The target is a DUF2007 domain-containing protein from Saprospirales.

Target sequence: MEMETIFISVSELKVMTAMHLLKEAGITAHHINKMDSAHANIFGEIQIIVHKEDEDKARVILQEAEII

Starting nanobody (VHH), numbered sequentially along the chain: QVQLVESGGGSVQAGGSLRLSCAASGSTFILDIMGWYRQAPGKQRELVAAIEVLGDTKYADFVKGRFTISRDNAKNTVYLQMNSLKPEDTAVYYCKAAYISYGRGLRVYDYWGQGTQVTVSS

A model of the two together, with the target as the first chain:
Amino acid sequence: MEMETIFISVSELKVMTAMHLLKEAGITAHHINKMDSAHANIFGEIQIIVHKEDEDKARVILQEAEII
Amino acid sequence: QVQLVESGGGSVQAGGSLRLSCAASGSTFILDIMGWYRQAPGKQRELVAAIEVLGDTKYADFVKGRFTISRDNAKNTVYLQMNSLKPEDTAVYYCKAAYISYGRGLRVYDYWGQGTQVTVSS
């Protein structure tokens, strides 16, 4: 049940690419957008979260794809 | 400690141009995201533009192609070229940067500059 952030980007394209790769690997992933309000201290970055047990596998996948 | 120092602000007439710079010092690592916020008196601080280490960018809708963000990774420096300036662009412009550590658990370290004033006269 515990979720971990494994990737942060301001690029929607990078986020969607990463989500696709994780889904193809059978990893449950969600993206959340911190720029969902007019708060001045937000970059508008999008976070990808996965279950804690998938964190290491997800990170390896994104590293091999040169996303991180 | 990482310190962000802005420069390039000032006063210009409407239609003019300014180029903002923000240099990060005290870091042995490349900052993952650098960008600019602005705040006019009595208003909330709002994102202007952000750029990632590999060059991907994000612009606020109000920019409408008038501003261009760029960075020099070797100098840990971000730039904002501001063209076709309007009086409504008058604000304090703040540099912001983030470092993302992928160690055991992802960690984000945020840094802010002290701001530089941009004033656009009609």
């Amino acid at each position: 049940m515990e979720m971990e952030t494994i990737f942060i980007s301001v690029s929607e394209l990078k986020v969607m690419t990463a989500m696709h790769l994780l889904k193809e690997a059978g990893i449950t992933a969600h993206h959340i957008n911190k720029m969902d309000s007019a708060h001045a201290n937000i970059f508008g970055e999008i976070q990808i979260i996965v279950h804690k047990e998938d964190e290491d596998k997800a990170r390896v996948i994104l590293q091999e794809a040169e996303i991180i | 400690q990482v310190q962000l120092v802005e420069s390039g602000g000032g006063s210009v007439q409407a239609g003019g141009s300014l180029r903002l710079s923000c240099a990060a010092s005290g870091s042995t690592f490349i900052l993952d995201i650098m960008g600019w916020y602005r705040q006019a008196p009595g208003k909330q601080r709002e994102l202007v533009a952000a750029i990632e280490v590999l060059g991907d960018t994000k612009y606020a809708d109000f920019v409408k192609g008038r501003f261009t963000i760029s960075r020099d990774n070797a100098k840990n420096t971000v730039y904002l070229q501001m063209n076709s300036l309007k009086p409504e662009d008058t604000a304090v412009y703040y540099c912001k940067a983030a470092y993302i550590s992928y160690g055991r658990g992802l960690r984000v370290y945020d840094y802010w500059g002290q701001g530089t004033q941009v004033t656009v006269s009609s």

All structures and all effects of the edits are computed predictions, not measurements.

The first trial is K96->D/A97->P, at the base of the binder's CDR3. K96 hydrogen-bonds to the backbone of target N41 and rests against target F43, which A97 only grazes. The pair likely makes the nanobody a looser binder than the starting design, which remains the current lead. The variant has no reliable predicted placement, but a carboxylate beside an aromatic ring and a proline constraining the loop's base are both plausible costs.

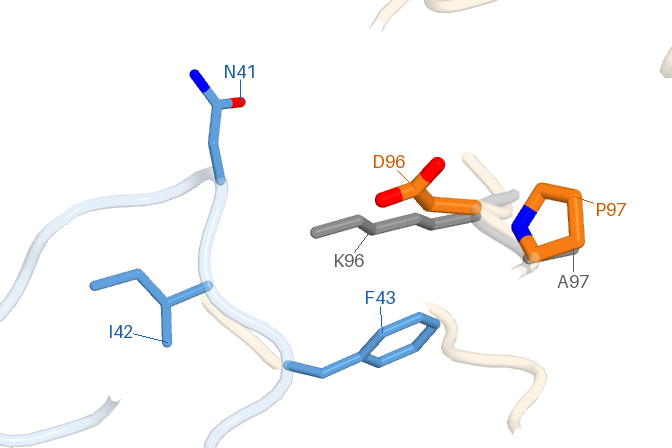
K96->D/A97->P overlaid on the earlier pose near target N41, I42 and F43, with old side chains gray, new ones orange and target residues blue. Each close-up shows one of several predicted models, with close polar atoms joined by dashes; only those that persist from model to model count as bonds in the text.

Trial 2 is G105->P in CDR3, where the glycine brushes target E55 and R59. Due to this edit, the predicted interaction is reinforced, and the variant becomes the current lead. P105 itself only skims target E4, but binder Y102 gains a backbone hydrogen bond to target R59, and binder R104 settles against target E55 and R59. Proline probably helps by holding the loop in a shape that presents these neighbors.

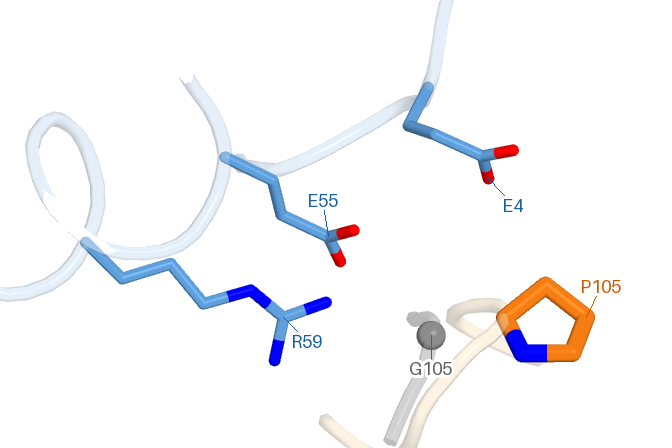
G105->P with target E4, E55 and R59.

Trial 3 is E52->K/T57->I in CDR2. E52 lies against target S9 and V10, hydrogen-bonds to S9 and the V10 backbone, and forms a salt bridge with target K14; T57 makes no lasting contact. Predicted affinity is severely compromised relative to the current lead. No dependable binding geometry emerges. Putting a positive charge beside K14 is the obvious suspect, though the edits are not separated.

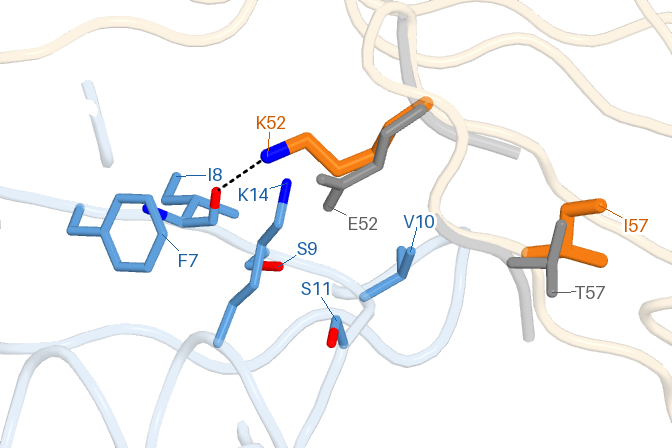
E52->K/T57->I with target S9, V10, S11 and K14.

Trial 4, E52->G/D110->I, removes that same glutamate side chain and replaces a CDR3 aspartate that has no consistent target partner. Put simply, this binder is expected to stick much less tightly than the current lead. Its position on the target is uncertain. Glycine adds no repelling charge, so merely losing the glutamate's bonds may be enough, although I110 could contribute.

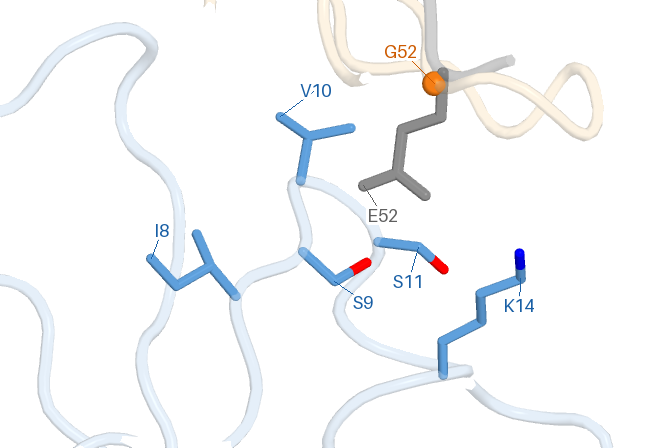
E52->G with target S9, V10, S11 and K14.

Trial 5, E52->Q/R104->N, turns two charged residues into amides. E52 holds target S9, V10 and K14, while R104 in CDR3 forms salt bridges with target E55 and D56 and lies against the like-charged target R59. The result is likely a far looser binder than the current lead. Its contacts cannot be assigned. Amides can still hydrogen-bond, which suggests that charge matters at one or both sites.

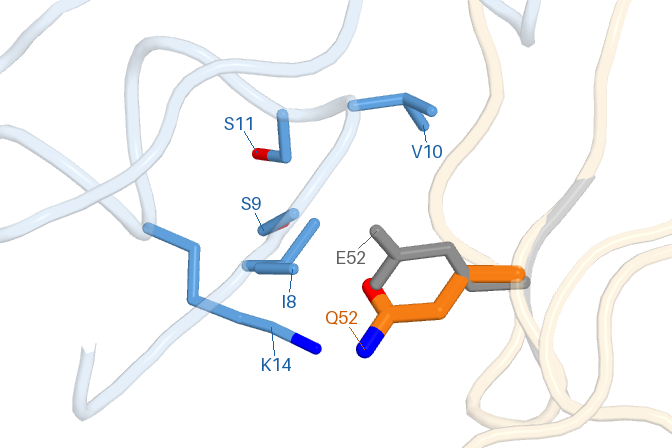
E52->Q overlaid on the earlier pose near target S9, V10 and K14.

Trial 6 is G103->L/R104->G in CDR3. The G103 backbone hydrogen-bonds to target R59, and R104 pairs with target E55 and D56. With these edits, the modelled interaction is badly undermined compared with the current lead, and no clear pose is found. The arginine's salt bridges are necessarily gone, and leucine may resist a backbone shape that glycine adopts easily.

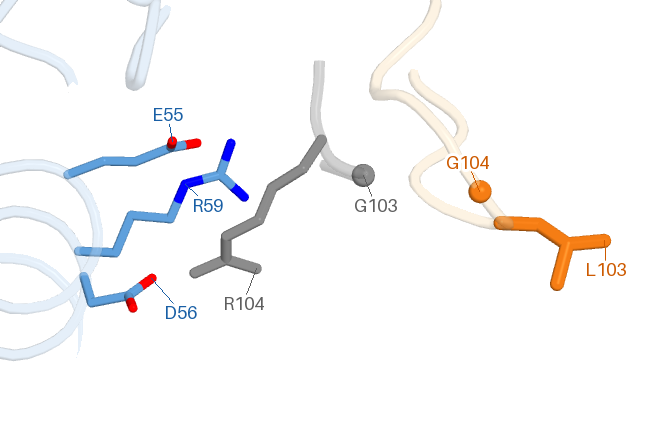
G103->L/R104->G overlaid on the earlier pose near target E55, D56 and R59.

Trial 7 is G35->D/D56->N. G35 in CDR1 lightly touches target F43. The binder's D56, in CDR2, sits against target S11 and K14, with a hydrogen bond to the first and a salt bridge to the second. Computed affinity falls far below the current lead's. Without a trustworthy pose, two explanations stay open: K14 loses a charged partner, or the new aspartate crowds the nonpolar F43 ring.

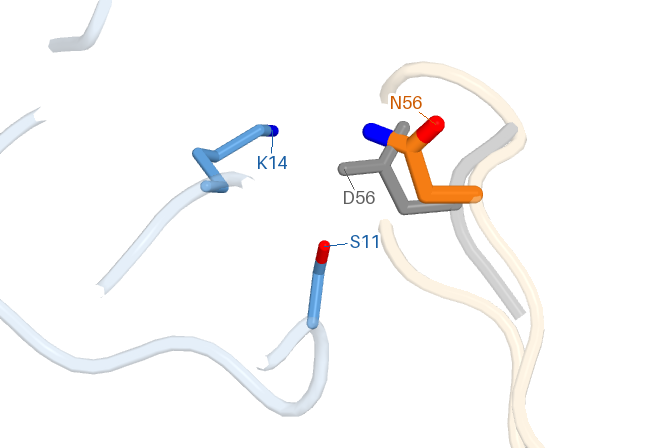
Binder D56->N overlaid on the earlier pose near target S11 and K14.

Trial 8 is K96->V alone, replacing the CDR3 lysine that bonds to the target N41 backbone and leans on target F43. In short, the binder is predicted to hold on much less tightly than the current lead. It cannot be placed with confidence. Valine's side chain cannot make the hydrogen bond, and in this sequence its nonpolar surface apparently does not compensate.

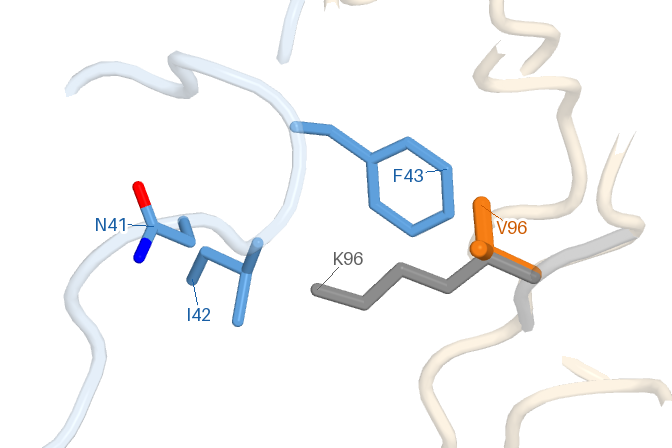
K96->V overlaid on the earlier pose near target N41, I42 and F43.

Trial 9, K96->V/A97->S, repeats that edit and adds a hydroxyl to the next residue, which just reaches target F43. Together they likely make a tighter binder, and this becomes the current lead. V96 loses the N41 bond but lies against F43, while S97 still hardly touches it. Elsewhere, binder K58 gains a hydrogen bond to the F43 backbone, binder D110 meets target I42, and binder D56 loses its hydrogen bond to target S11.

Only the serine distinguishes this variant from trial 8, so it accounts for the difference when V96 is present. Its own target contact does not explain why; it may subtly reposition the base of CDR3.

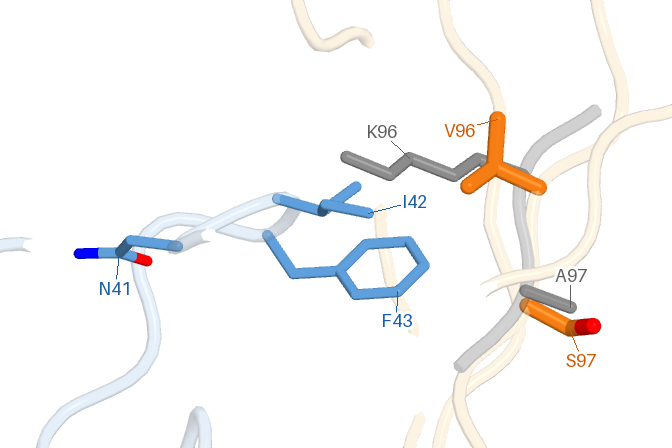
K96->V/A97->S with target N41, I42 and F43.

Trial 10 is E52->D/A98->V. It shortens the CDR2 acid that engages target S9, V10 and K14, and enlarges a CDR3 alanine seated against target F43. Due to the pair, the predicted interaction is greatly weakened relative to the current lead, with no settled pose. Aspartate keeps the charge but may not reach all of glutamate's partners, and valine may be too bulky beside the ring.

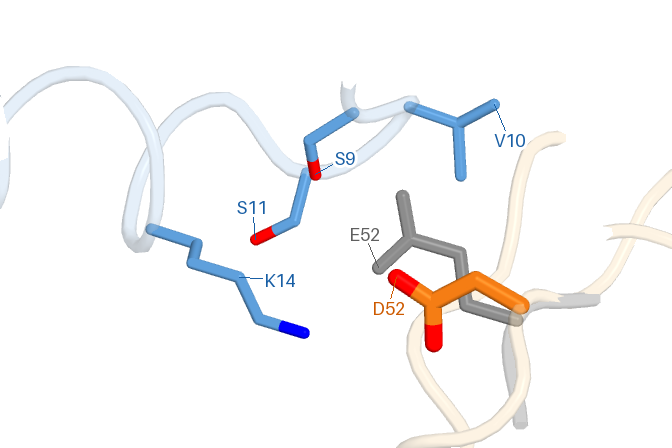
E52->D overlaid on the earlier pose near target S9, V10 and K14.

Trial 11, G35->Q/E52->Y, puts larger residues at the glycine bordering target F43 and the glutamate bonded to target S9, V10 and K14. Expected affinity is heavily compromised against the current lead. The new contacts are unresolved. Tyrosine cannot replace the salt bridge, and glutamine may take up space that F43 needs.

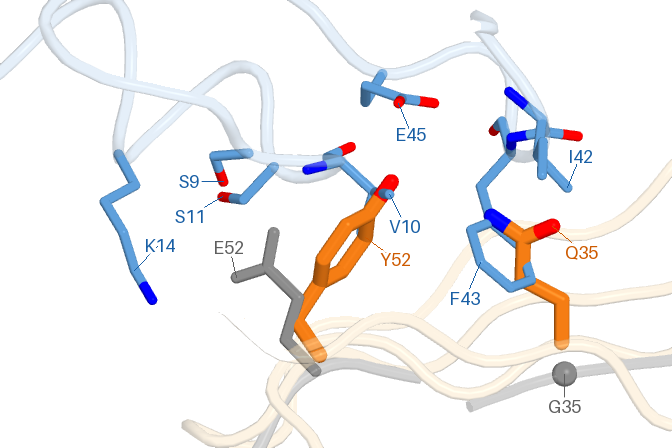
G35->Q/E52->Y overlaid on the earlier pose near target S9, V10, K14 and F43.

Trial 12 is R104->Y/V108->L in CDR3. R104 pairs with target E55 and D56, and V108 rests on target H39. Put simply, the variant is predicted to stick far less tightly than the current lead. No convincing arrangement appears. An aromatic ring is probably a poor substitute for a positive charge at this acidic patch, though the larger leucine may also interfere.

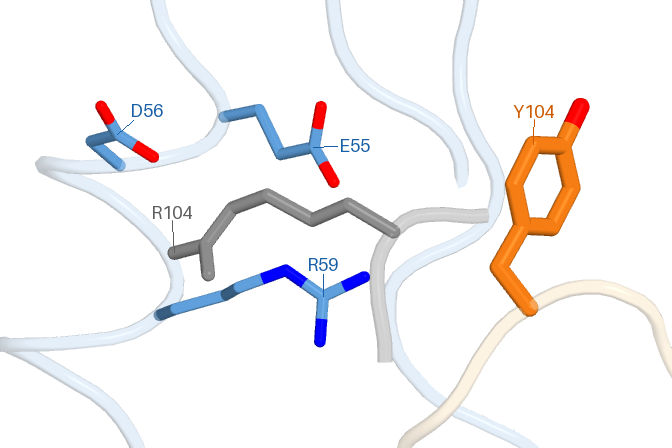
R104->Y overlaid on the earlier pose near target E55, D56 and R59.

Trial 13 is S97->A/Y102->S in CDR3. S97 grazes target F43, while Y102 lies against target I6 and I68 and bonds through its backbone to target R59. These edits likely give a much looser binder than the current lead. The pose shifts, A97 remains in marginal contact with F43, and S102 has no stable partner. Losing the ring is a plausible cause, but so is restoring the V96 and A97 combination of trial 8.

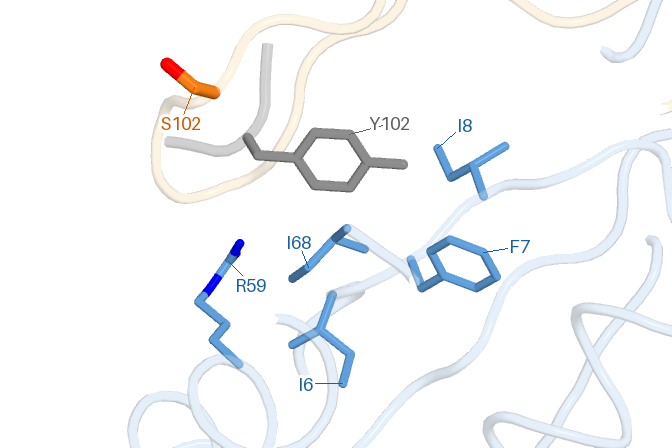
Y102->S with target I6, R59 and I68.

Trial 14, Y102->H, changes only the ring that meets target I6 and I68, leaving binder S97 in place. Through this edit alone, the computed interaction is sharply undermined relative to the current lead. The binding geometry is unclear. Histidine is smaller and more polar than tyrosine, so it probably covers the two isoleucines poorly despite being aromatic.

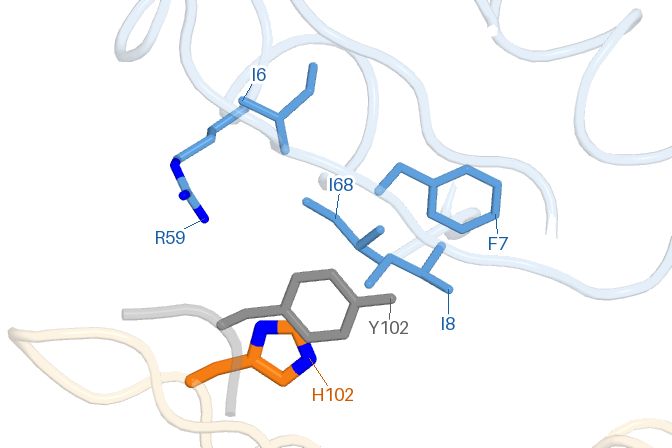
Y102->H overlaid on the earlier pose near target I6, R59 and I68.

Trial 15 is I100->A/L106->F, where CDR3 lies along a target strand. I100 contacts target I8, and L106 contacts target T5, I6 and I8. Predicted affinity drops steeply from the current lead's, and no placement is dependable. Alanine may leave a gap and phenylalanine may overfill its site, which suggests that shape matters here as well as hydrophobicity.

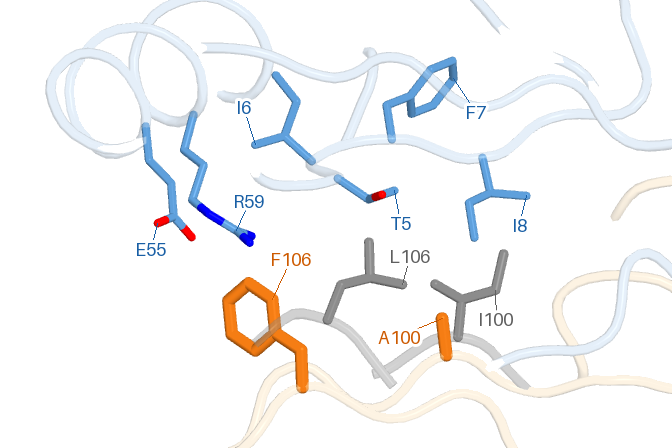
I100->A/L106->F overlaid on the earlier pose near target T5, I6, F7 and I8.

Trial 16, R107->T/D110->N, removes two opposite charges from CDR3. R107 has no persistent target contact, and D110 sits against target I42. In plain terms, this binder is expected to stick more tightly, and it becomes the current lead. T107 still has no steady partner, N110 keeps the I42 contact, and binder D56 regains its hydrogen bond to target S11. A neutral amide may suit the nonpolar I42 better than a carboxylate does, but neither edit can be credited alone.

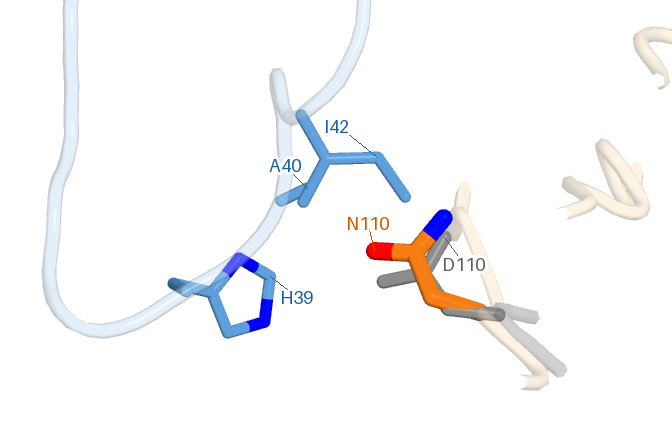
D110->N with target H39, A40 and I42.

The best design overall comes from trial 16 and carries K96->V/A97->S/G105->P/R107->T/D110->N. It is predicted to bind far better than the starting nanobody, with moderate confidence in the modelled interface.

Final sequence: QVQLVESGGGSVQAGGSLRLSCAASGSTFILDIMGWYRQAPGKQRELVAAIEVLGDTKYADFVKGRFTISRDNAKNTVYLQMNSLKPEDTAVYYCVSAYISYGRPLTVYNYWGQGTQVTVSS

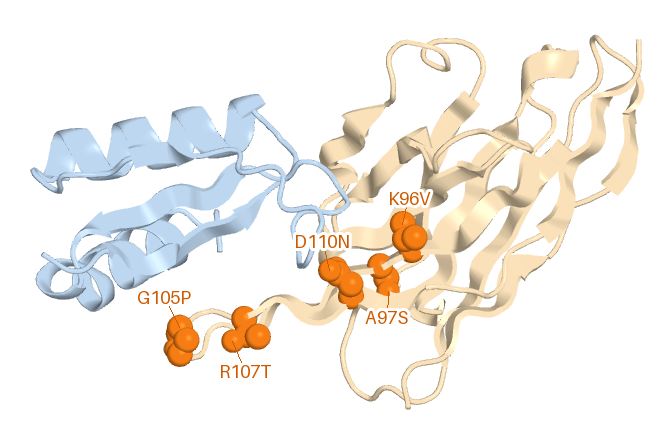
The whole final complex, with the target pale blue, the binder pale orange and side chains that differ from the start as orange spheres.

The predictions favor a mostly nonpolar cradle for the target loop bearing I42 and F43. Binder I33, L47, A50, V96 and A98 surround F43, while Y37, V96, N110 and W112 meet I42, and Y37 and K58 hydrogen-bond to the loop's backbone. Keep V96 together with S97. Positions 35 and 98 are safest left small, although they are only ever enlarged alongside other edits.

Against target S9, V10, S11 and K14, the predictions favor the CDR2 acids E52 and D56. Every variant replacing either fares much worse, even with aspartate at 52, though each also carries a second edit.

In CDR3, they favor aliphatic I100 and L106 along the target strand, tyrosine at 102 by target I68, and a positive R104 facing target E55 and D56. Proline at 105 appears to organize this stretch, where the Y102 and G103 backbones bond to target R59. Avoid removing the paired charges, swapping the tyrosine for a smaller polar residue or resizing the aliphatic contacts. The predicted gains come from adjusting the CDR3 residues around these anchors while keeping the anchors themselves.